The target is an RNA-binding protein from Cupriavidus.

Target sequence: MSRLMLTNVDPDATDDDIHAFLRKYGLPDSNILEHLEGDGSRPSVVLTYDDVDAETLHKFAERIHHMFWRGRELVADVMHDRFA

Starting design, an antibody Fv made of a VH and a VL chain: VH: QVQLQESGGGLVQPRGSLKLSCAASGFTFSLFAMNWVRQAPGKGLEWVARIELKGLGYATYYADSVRDRFTISRDDSQSMLYLQMNNLKTEDTGIYYCVRFVPGPDDDYWGQGTTLTVSS VL: DIQLTQSPSSLAVSAGEKVTMNCKSSQNLDDEYGDNNDLAWYRQKPGQSPKLLIYWVSKRASGVPDRFTGSGSGTDFTLTISSVQAEDLAVYYCKQGDYTTTFGGGTKLEIK

Structure prediction before any mutation:
């Protein structure tokens, strides 16, 4: 499994809104979508893909990195395998 | 190096059929939606059809001018894109390009095109 | 369905001159937040396949010189060439696309 982190996501966007956006730009729906708590200034979501390797997920991230969505510039990063 | 090579064009009578092919190399074909775009002689570009990748159910989209007559398909194992064209009309005459559109910083890639002529 | 109308249909200028060409959409292409990630510009030199110049309204594709500038919002979009060179002889197309794609009719640029 591989995980993609989207940062600066509109906090009012639903999981369905996020998946519809991703589909528009050729990314499949994730198996799991998790919202990260934080200070609320740059909300994040973590998308877990069971059957997508990290190299493929980097290609997906490239498609949307720095894209403006719902008034915010997205940051898309493939996560490390470990948690700190 | 990315390459897209179209083939299968030719001369066909009205109401005839023809199948175009596009061989892709130099990239992971299965990760990209693929498109056909055509250009009538001395005219502008007209998008024809799009097919999505497997993770998006291979969803297909067509221009109104070709809907119900053309079928786009792909074979990811052979890195091939196809366009089945039925009930051809003279206005279908033109160069047909195989195209990978990529949003963001990567370049689009266009084939050289294959020519279809629909004439009595 | 969205239609893109380009103007002028053709123009001829001297090398070094500034050129502005327009693309008008039949529908507002911005989302409710004012963002547009679909509008692109292509250049087709004589005898060649089209090449991407501008994506997301204003971002230059790799290798595109900074004399090419895209701008606009809503229904009105502009491609500007600040100092035209002989190699810029081409037809220029705007494109938009979501699940379907539309090209404008093109603007032919000639160099005197």
């Amino acid at each position: 499994m591989s995980r993609l982190m989207l940062t600066n996501v509109d906090p009012d966007a639903t999981d369905d809104d996020i998946h519809a956006f991703l589909r528009k730009y050729g990314l499949p729906d994730s198996n799991i979508l998790e919202h990260l708590e934080g200070d609320g200034s740059r909300p994040s979501v973590v998308l877990t893909y069971d059957d997508v390797d990290a190299e493929t997920l980097h290609k997906f991230a490239e498609r949307i990195h720095h894209m403006f969505w719902r008034g915010r510039e997205l940051v898309a990063d493939v996560m490390h395998d470990r948690f700190a | 190096q990315v390459q897209l090579q179209e083939s299968g064009g030719g001369l066909v009578q009205p109401r005839g059929s023809l199948k175009l092919s596009c061989a892709a190399s130099g990239f992971t074909f299965s990760l990209f939606a693929m498109n056909w775009v055509r250009q009538a002689p001395g005219k502008g570009l007209e998008w024809v059809a799009r097919i999505e990748l497997k993770g998006l159910g291979y969803a297909t989209y067509y221009a109104d001018s070709v809907r119900d007559r053309f079928t786009i398909s792909r074979d990811d194992s052979q890195s091939m894109l196809y366009l089945q064209m039925n009930n051809l009309k003279t206005e279908d005459t033109g160069i047909y390009y195989c195209v990978r559109f990529v949003p963001g910083p990567d370049d689009d890639y266009w084939g050289q095109g294959t020519t279809l002529t629909v004439s009595s | 369905d969205i239609q893109l109308t380009q103007s002028p249909s053709s123009l001829a200028v001297s090398a070094g001159e500034k050129v502005t060409m327009n693309c008008k959409s039949s529908q507002n292409l911005d989302d409710e937040y004012g963002d547009n990630n679909d509008l692109a510009w292509y250049r087709q030199k004589p005898g060649q396949s089209p090449k991407l110049l501008i994506y997301w309204v204003s971002k230059r594709a790799s290798g595109v010189p900074d004399r090419f500038t895209g701008s606009g919002s809503g229904t009105d979009f502009t491609l500007t060439i600040s100092s035209v060179q002989a190699e810029d002889l081409a037809v220029y197309y705007c494109k938009q696309g979501d699940y379907t794609t539309t090209f404008g009719g093109g603007t032919k640029l000639e160099i005197k």

Every structure and every binding outcome described here was computed, and none was measured in a laboratory.

The first round changed VH glycine 55 to leucine, counting residues sequentially along each chain. This position is in CDR-H2, where the glycine only grazed the target's Pro28. The substitution came out ahead in the prediction and became the new reference. Leu55 was modelled against Pro28 and Phe60, and its neighbor VH Leu53 now reached Phe60 as well. A likely reason is that glycine has no side chain to offer, while leucine puts a greasy one against two nonpolar target residues.

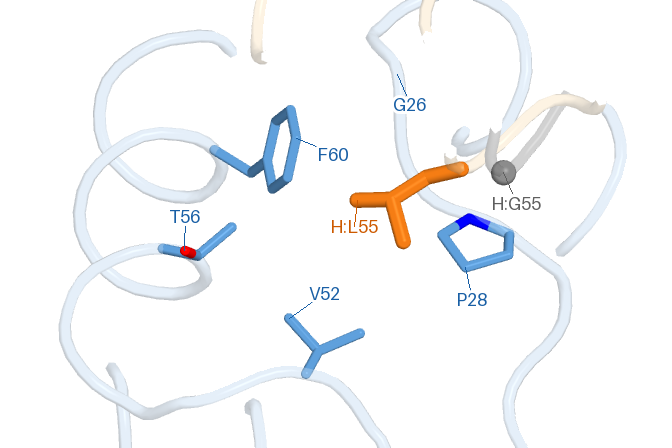
VH glycine 55 to leucine, with the old residue in gray, the new one in orange and target residues including Pro28 and Phe60 in blue. Dashes in these pictures mark polar contacts in a single prediction; only those that persist from model to model count as bonds in the text.

The next substitution was at the same position, VH leucine 55 to tyrosine. The leucine was resting on Pro28 and Phe60. With tyrosine the design was less likely to bind, by the model, so leucine stayed. Tyr55 still touched Pro28 but no longer Phe60. The larger, more polar side chain probably suited this greasy spot less well.

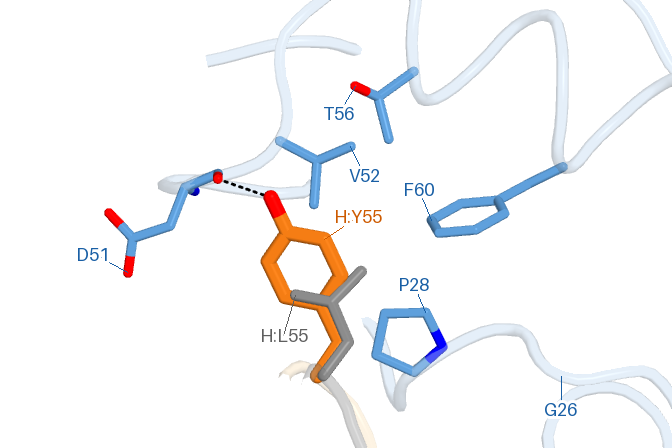
VH leucine 55 to tyrosine, near target residues Pro28, Val52 and Phe60.

Attention then moved to CDR-H3, with VH proline 103 to tyrosine. The proline lay against the target's Tyr25 and Arg63. The new version was superior by the score and was carried forward as the reference. Tyr103 touched the same two residues, although VL Asn37 lost its contacts with Met67 and Phe68. Tyrosine brings both an aromatic ring and a polar hydroxyl to this spot, and either might have helped; this round could not separate them.

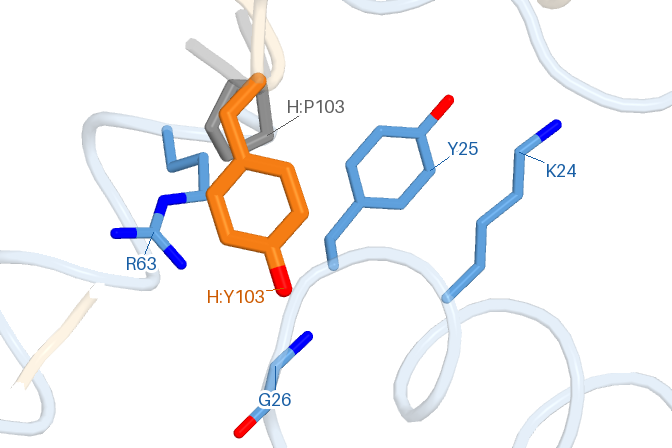
VH proline 103 to tyrosine, near target residues Tyr25, Gly26 and Arg63.

The following round took VH tyrosine 103 to phenylalanine, which keeps the ring and removes the hydroxyl. The tyrosine had been in contact with Tyr25 and Arg63. This substitution was predicted to destabilize the complex by a large margin, and the tyrosine was kept. Phe103 still met Tyr25 but not Arg63, while VL Asn37 recovered its contacts with Met67 and Phe68. Since the hydroxyl is all that separates the two side chains, its polarity probably mattered here.

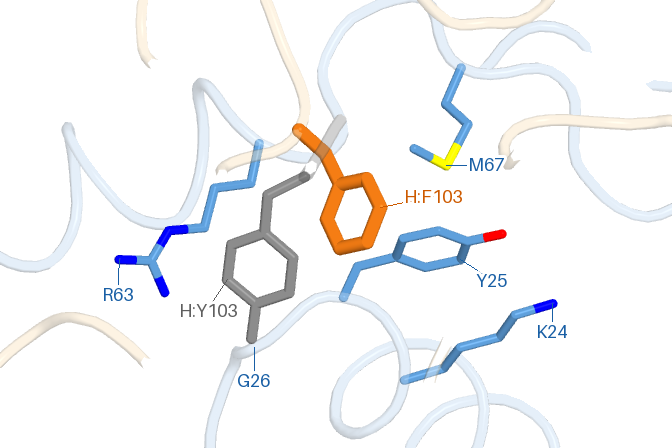
VH tyrosine 103 to phenylalanine, near target residues Tyr25, Gly26 and Arg63.

In CDR-H2 again, VH leucine 56 was changed to tyrosine. The leucine sat against Arg23, Gly26 and Pro28 of the target. The result was far inferior by the score, and the reference did not change. The model could not place this variant with confidence, so there are no new contacts to interpret. One possibility is that the bulkier ring did not fit where leucine had.

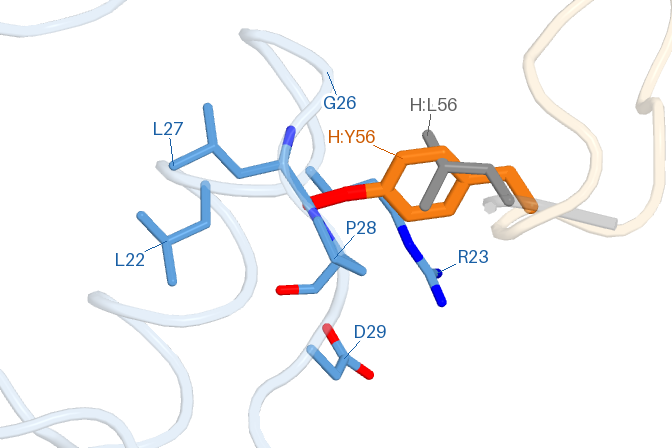
VH leucine 56 to tyrosine, near target residues Arg23, Gly26 and Pro28.

Next came VH proline 105 to valine, in CDR-H3, where the proline touched Arg63. With valine the design was more likely to bind, by the model, and it became the reference. Val105 kept its contact with Arg63 and added a hydrogen bond between the two backbones, and VH Asp106 formed a salt bridge with the same arginine. The pairing of opposite charges may have contributed to the gain.

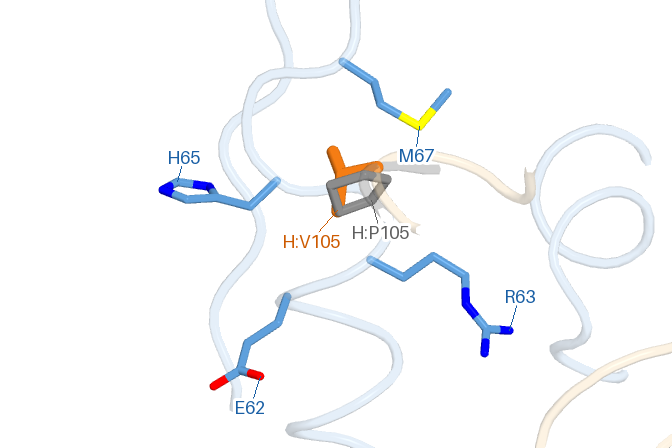
VH proline 105 to valine, near target residues Glu62, Arg63 and His65.

Another round at VH position 55 replaced leucine with alanine. The leucine still lay on Pro28 and Phe60. Alanine came out behind in the prediction, and leucine was retained. Ala55 touched Pro28 alone, even though VL Tyr33 and VL Asp35 picked up contacts with Arg70 and Trp69. Alanine's side chain is probably too short to cover the nonpolar surface that leucine covered.

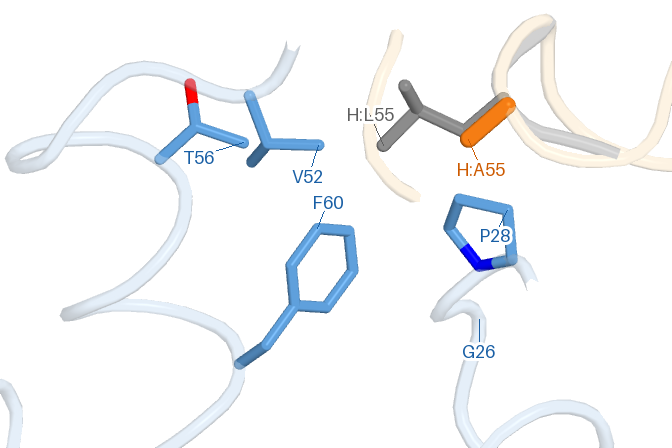
VH leucine 55 to alanine, near target residues Pro28, Val52 and Phe60.

Two substitutions were then made together: VH phenylalanine 32 to isoleucine in CDR-H1, and VL glutamate 32 to alanine in CDR-L1. Both old residues were at the margin, the phenylalanine just within reach of Arg63 and the glutamate just within reach of Arg70. The pair scored about level with the reference, which was left as it was. Ile32 kept the same faint contact, and Ala32 had no steady one. Side chains that touch so little probably contribute little, though a small gain and a small loss could also have cancelled.

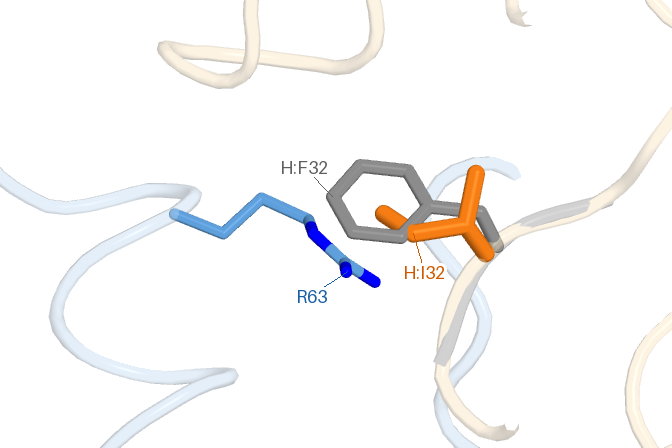
VH phenylalanine 32 to isoleucine, beside target residue Arg63.

VL aspartate 35, in CDR-L1, was changed to asparagine. The aspartate lay close to Phe68 and Gly71. The variant was much less likely to bind, by the model, and was set aside. Asn35 rested on Phe68, but across the interface VH Tyr103, Val105 and Asp106 lost their polar contacts with Gly26 and Arg63. Asparagine is nearly the same size as aspartate but carries no charge, so losing a negative charge near the basic Arg70 is a plausible cause.

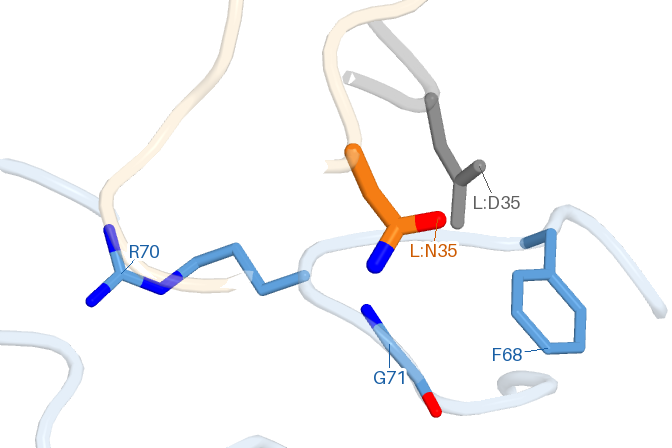
VL aspartate 35 to asparagine, near target residues Phe68, Arg70 and Gly71.

The next substitution was VH leucine 31 to glutamine, in CDR-H1. The leucine side chain lay on Lys59 and Phe60, while its backbone held a hydrogen bond to Arg63. Glutamine was predicted to destabilize the complex strongly, and leucine stayed. The backbone bond survived, but the side-chain contacts vanished and the whole binder shifted on the target. A polar side chain is probably a poor substitute for a greasy one beside Phe60.

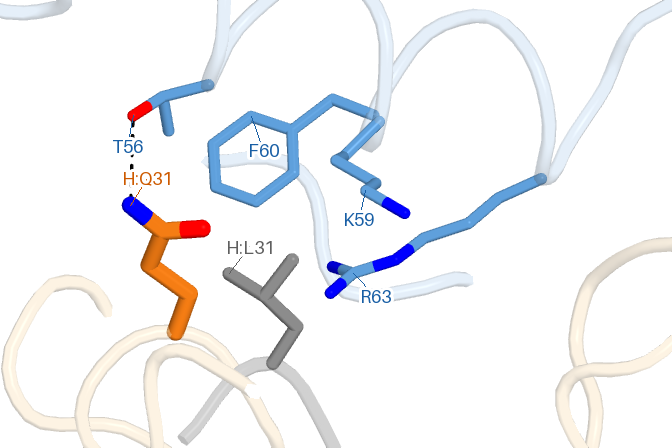
VH leucine 31 to glutamine, near target residues Lys59, Phe60 and Arg63.

VH leucine 55 was next changed to methionine. As before, the leucine was on Pro28 and Phe60. The two versions were nearly tied in the prediction, and the reference kept its leucine. Met55 held both contacts and added Val52. Methionine is also nonpolar and of similar size, which may be why it served about as well.

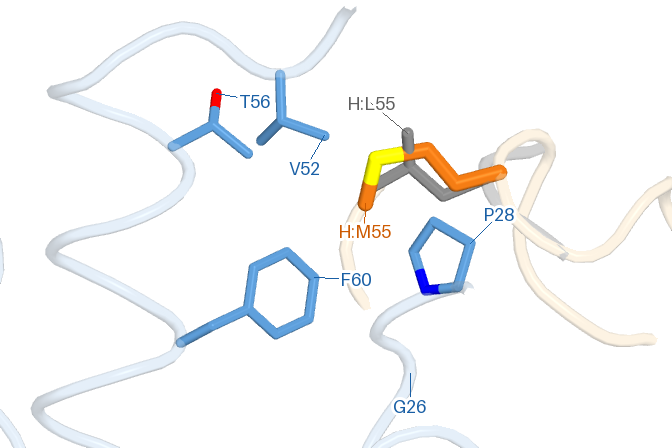
VH leucine 55 to methionine, near target residues Pro28, Val52 and Phe60.

In CDR-L1, VL tyrosine 33 was changed to glutamate. The tyrosine had a hydrogen bond to Asp10 and lay against Arg70. The score barely moved, and the tyrosine was kept. Glu33 only brushed Asp17 and Arg70. With one acidic and one basic residue nearby, the effects of its new charge may have roughly balanced.

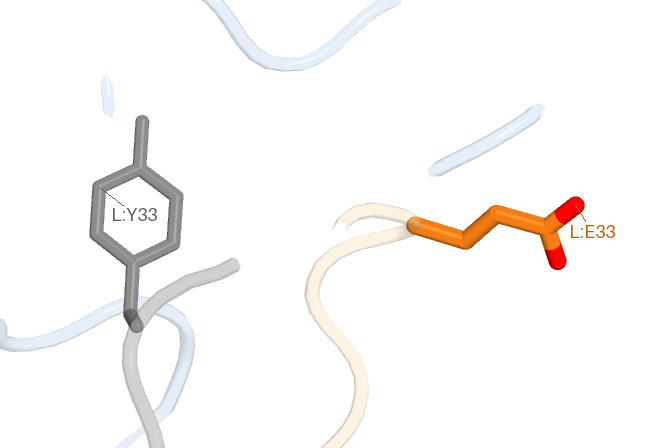
VL tyrosine 33 to glutamate, with the old binder laid onto the new pose and no target residue close enough to be drawn.

Another pair followed: VH phenylalanine 32 to tryptophan, and VL tyrosine 99 to valine in CDR-L3. The phenylalanine skimmed Arg63, and the tyrosine skimmed Ala20, Arg23 and Lys24. Together they were far inferior by the score, and neither was adopted. Trp32 touched no more than Phe32 had, Val99 had no steady contact, and VH Tyr103 lost its hydrogen bond to the backbone of Gly26. The contacts do not show which substitution did the harm.

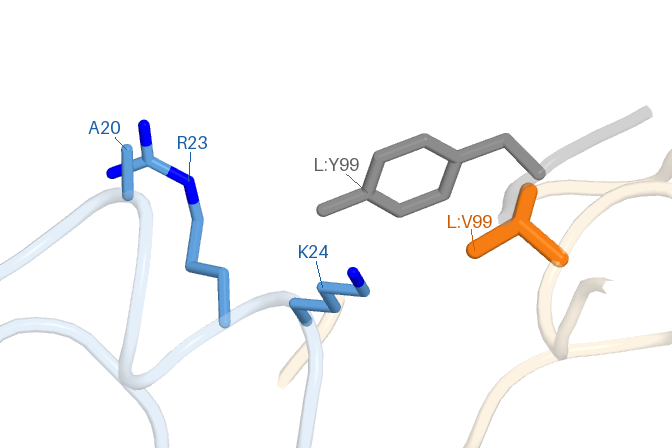
VL tyrosine 99 to valine, near target residues Ala20, Arg23 and Lys24.

VL position 35 came up again, this time aspartate to proline. The aspartate was still lightly placed by Phe68 and Gly71. Proline was predicted to destabilize the complex, and the aspartate remained. Pro35 lay on Phe21 and Lys24 instead, and VL Tyr33 lost its contact with Arg70. Like asparagine, proline lacks the negative charge, which may again have been the cost.

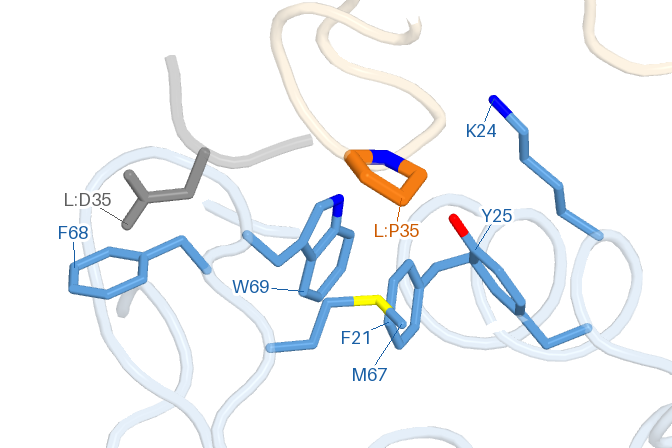
VL aspartate 35 to proline, with the old binder laid onto the new pose, near target residues Phe21, Lys24 and Phe68.

In CDR-L3, VL aspartate 98 was changed to proline. The aspartate touched Lys24 and formed a salt bridge with it. The outcome was about even with the reference, which was not replaced. Pro98 still touched Lys24, without the salt bridge, and several contacts shifted elsewhere. That charge pair was apparently worth little overall, perhaps because surface salt bridges often are.

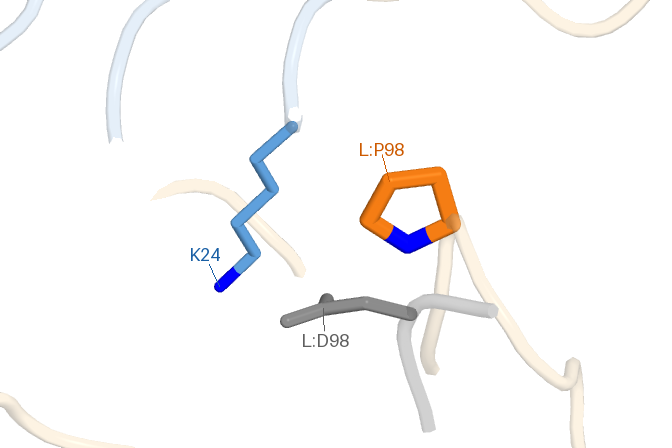
VL aspartate 98 to proline, beside target residue Lys24.

VH tyrosine 103 to phenylalanine was then tried a second time, now with valine at VH 105. The tyrosine touched Tyr25 and Arg63, and its side chain had a hydrogen bond to the backbone of Gly26. The variant came out far behind in the prediction, and tyrosine was kept. Phe103 touched Tyr25, Gly26 and Arg63, so contact alone was not enough. Phenylalanine's side chain cannot form that hydrogen bond, which is the likeliest explanation.

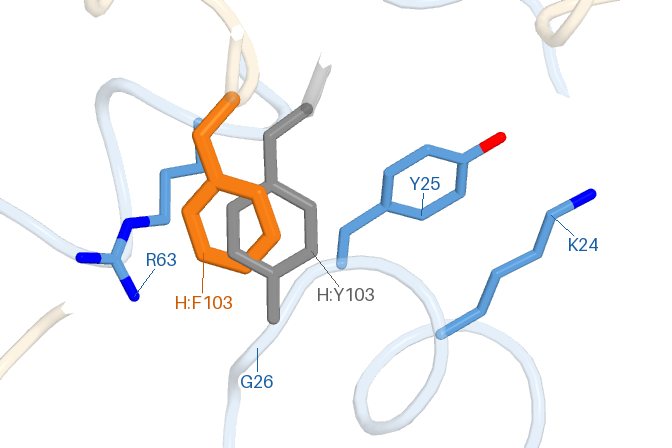
VH tyrosine 103 to phenylalanine with valine at VH 105, near target residues Tyr25, Gly26 and Arg63.

The next round combined VH leucine 53 to proline, in CDR-H2, with VL aspartate 98 to tryptophan, in CDR-L3. The leucine lay on Gly26 and Phe60; the aspartate touched Lys24 and paired with its charge. Together they were predicted to stabilize the complex, and both were carried into the new reference. Pro53 merely grazed Gly26, whereas Trp98 rested on Lys24 and Tyr25 and made a hydrogen bond to the backbone of Lys24. The broad aromatic side chain may account for the gain, but the two substitutions were never separated.

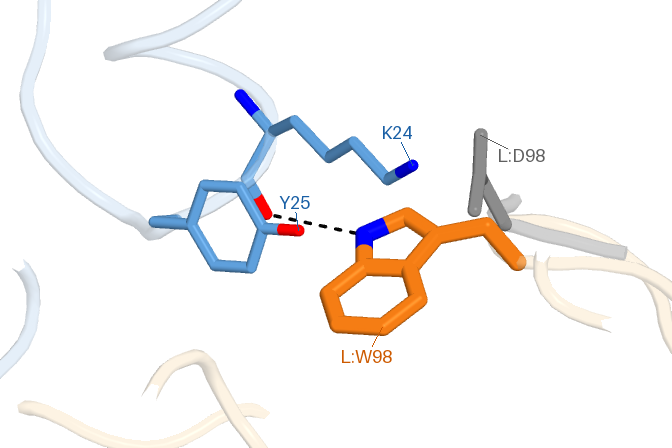
VL aspartate 98 to tryptophan, near target residues Lys24 and Tyr25.

A further pair put serine at VH leucine 56 and glycine at VH valine 105. The leucine lay on Arg23, Gly26 and Pro28, and the valine met Arg63 through both contact and a backbone hydrogen bond. The double variant was much less likely to bind, by the model, and the reference stood. Ser56 made a hydrogen bond to Asp29, Gly105 had no steady contact, and the binder shifted on the target. Both changes removed nonpolar bulk, which may explain the loss, but their shares cannot be told apart.

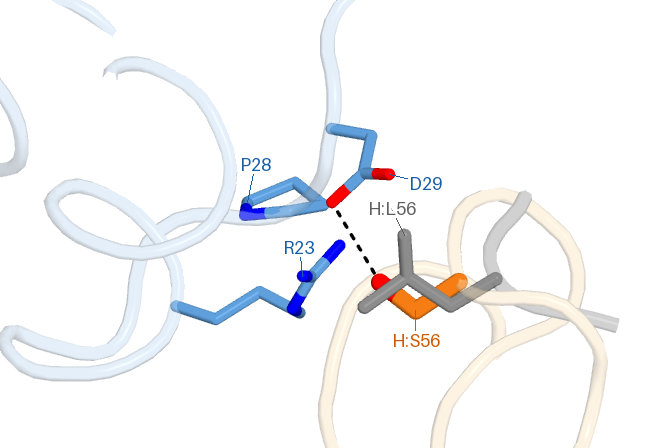
VH leucine 56 to serine, with the old binder laid onto the new pose, near target residues Arg23, Pro28 and Asp29.

The best design overall was therefore the one with VH Pro53, Leu55, Tyr103 and Val105 and VL Trp98, predicted to be far superior to the start.

Final design: VH: QVQLQESGGGLVQPRGSLKLSCAASGFTFSLFAMNWVRQAPGKGLEWVARIEPKLLGYATYYADSVRDRFTISRDDSQSMLYLQMNNLKTEDTGIYYCVRFVYGVDDDYWGQGTTLTVSS VL: DIQLTQSPSSLAVSAGEKVTMNCKSSQNLDDEYGDNNDLAWYRQKPGQSPKLLIYWVSKRASGVPDRFTGSGSGTDFTLTISSVQAEDLAVYYCKQGWYTTTFGGGTKLEIK

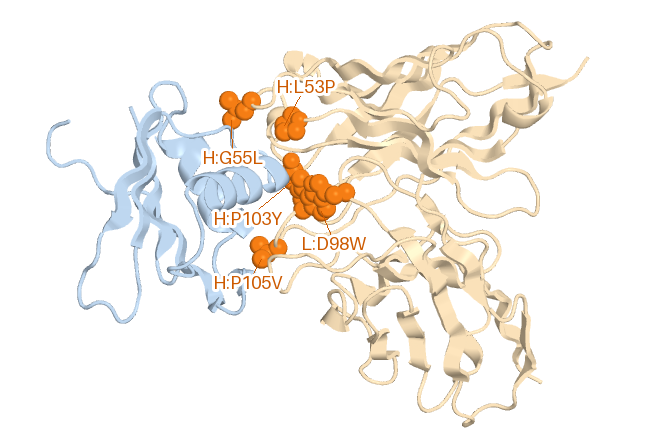
The whole final complex, with the target in pale blue, the binder in pale orange and the side chains that differ from the start as orange spheres.

What the predictions favor for this target is a greasy VH surface beside Pro28 and Phe60, with well-placed polar groups around it. VH 55 wants a mid-sized, flexible nonpolar side chain: leucine and methionine were about equal, while glycine and alanine offered too little and tyrosine fitted less well. VH 31 favors leucine over polar glutamine. VH 56 also favors leucine; tyrosine fared far worse, and serine failed only in company with another change.

VH 103 calls for tyrosine, ring and hydroxyl together, since phenylalanine fell far behind twice. VH 105 favors valine over proline beside Arg63, and the case against glycine there is unresolved. On the light chain, VL 35 should keep its aspartate, as both uncharged replacements lost ground. VL 98 tolerates proline and probably welcomes tryptophan, though that gain was shared with VH Pro53. VL 33 accepted glutamate without clear cost.

The things to avoid are polar side chains against Phe60, loss of the tyrosine hydroxyl at VH 103 and loss of the negative charge at VL 35. It is also unwise to judge a substitution by its contacts alone, because some variants kept most of theirs and were still predicted to bind much less well.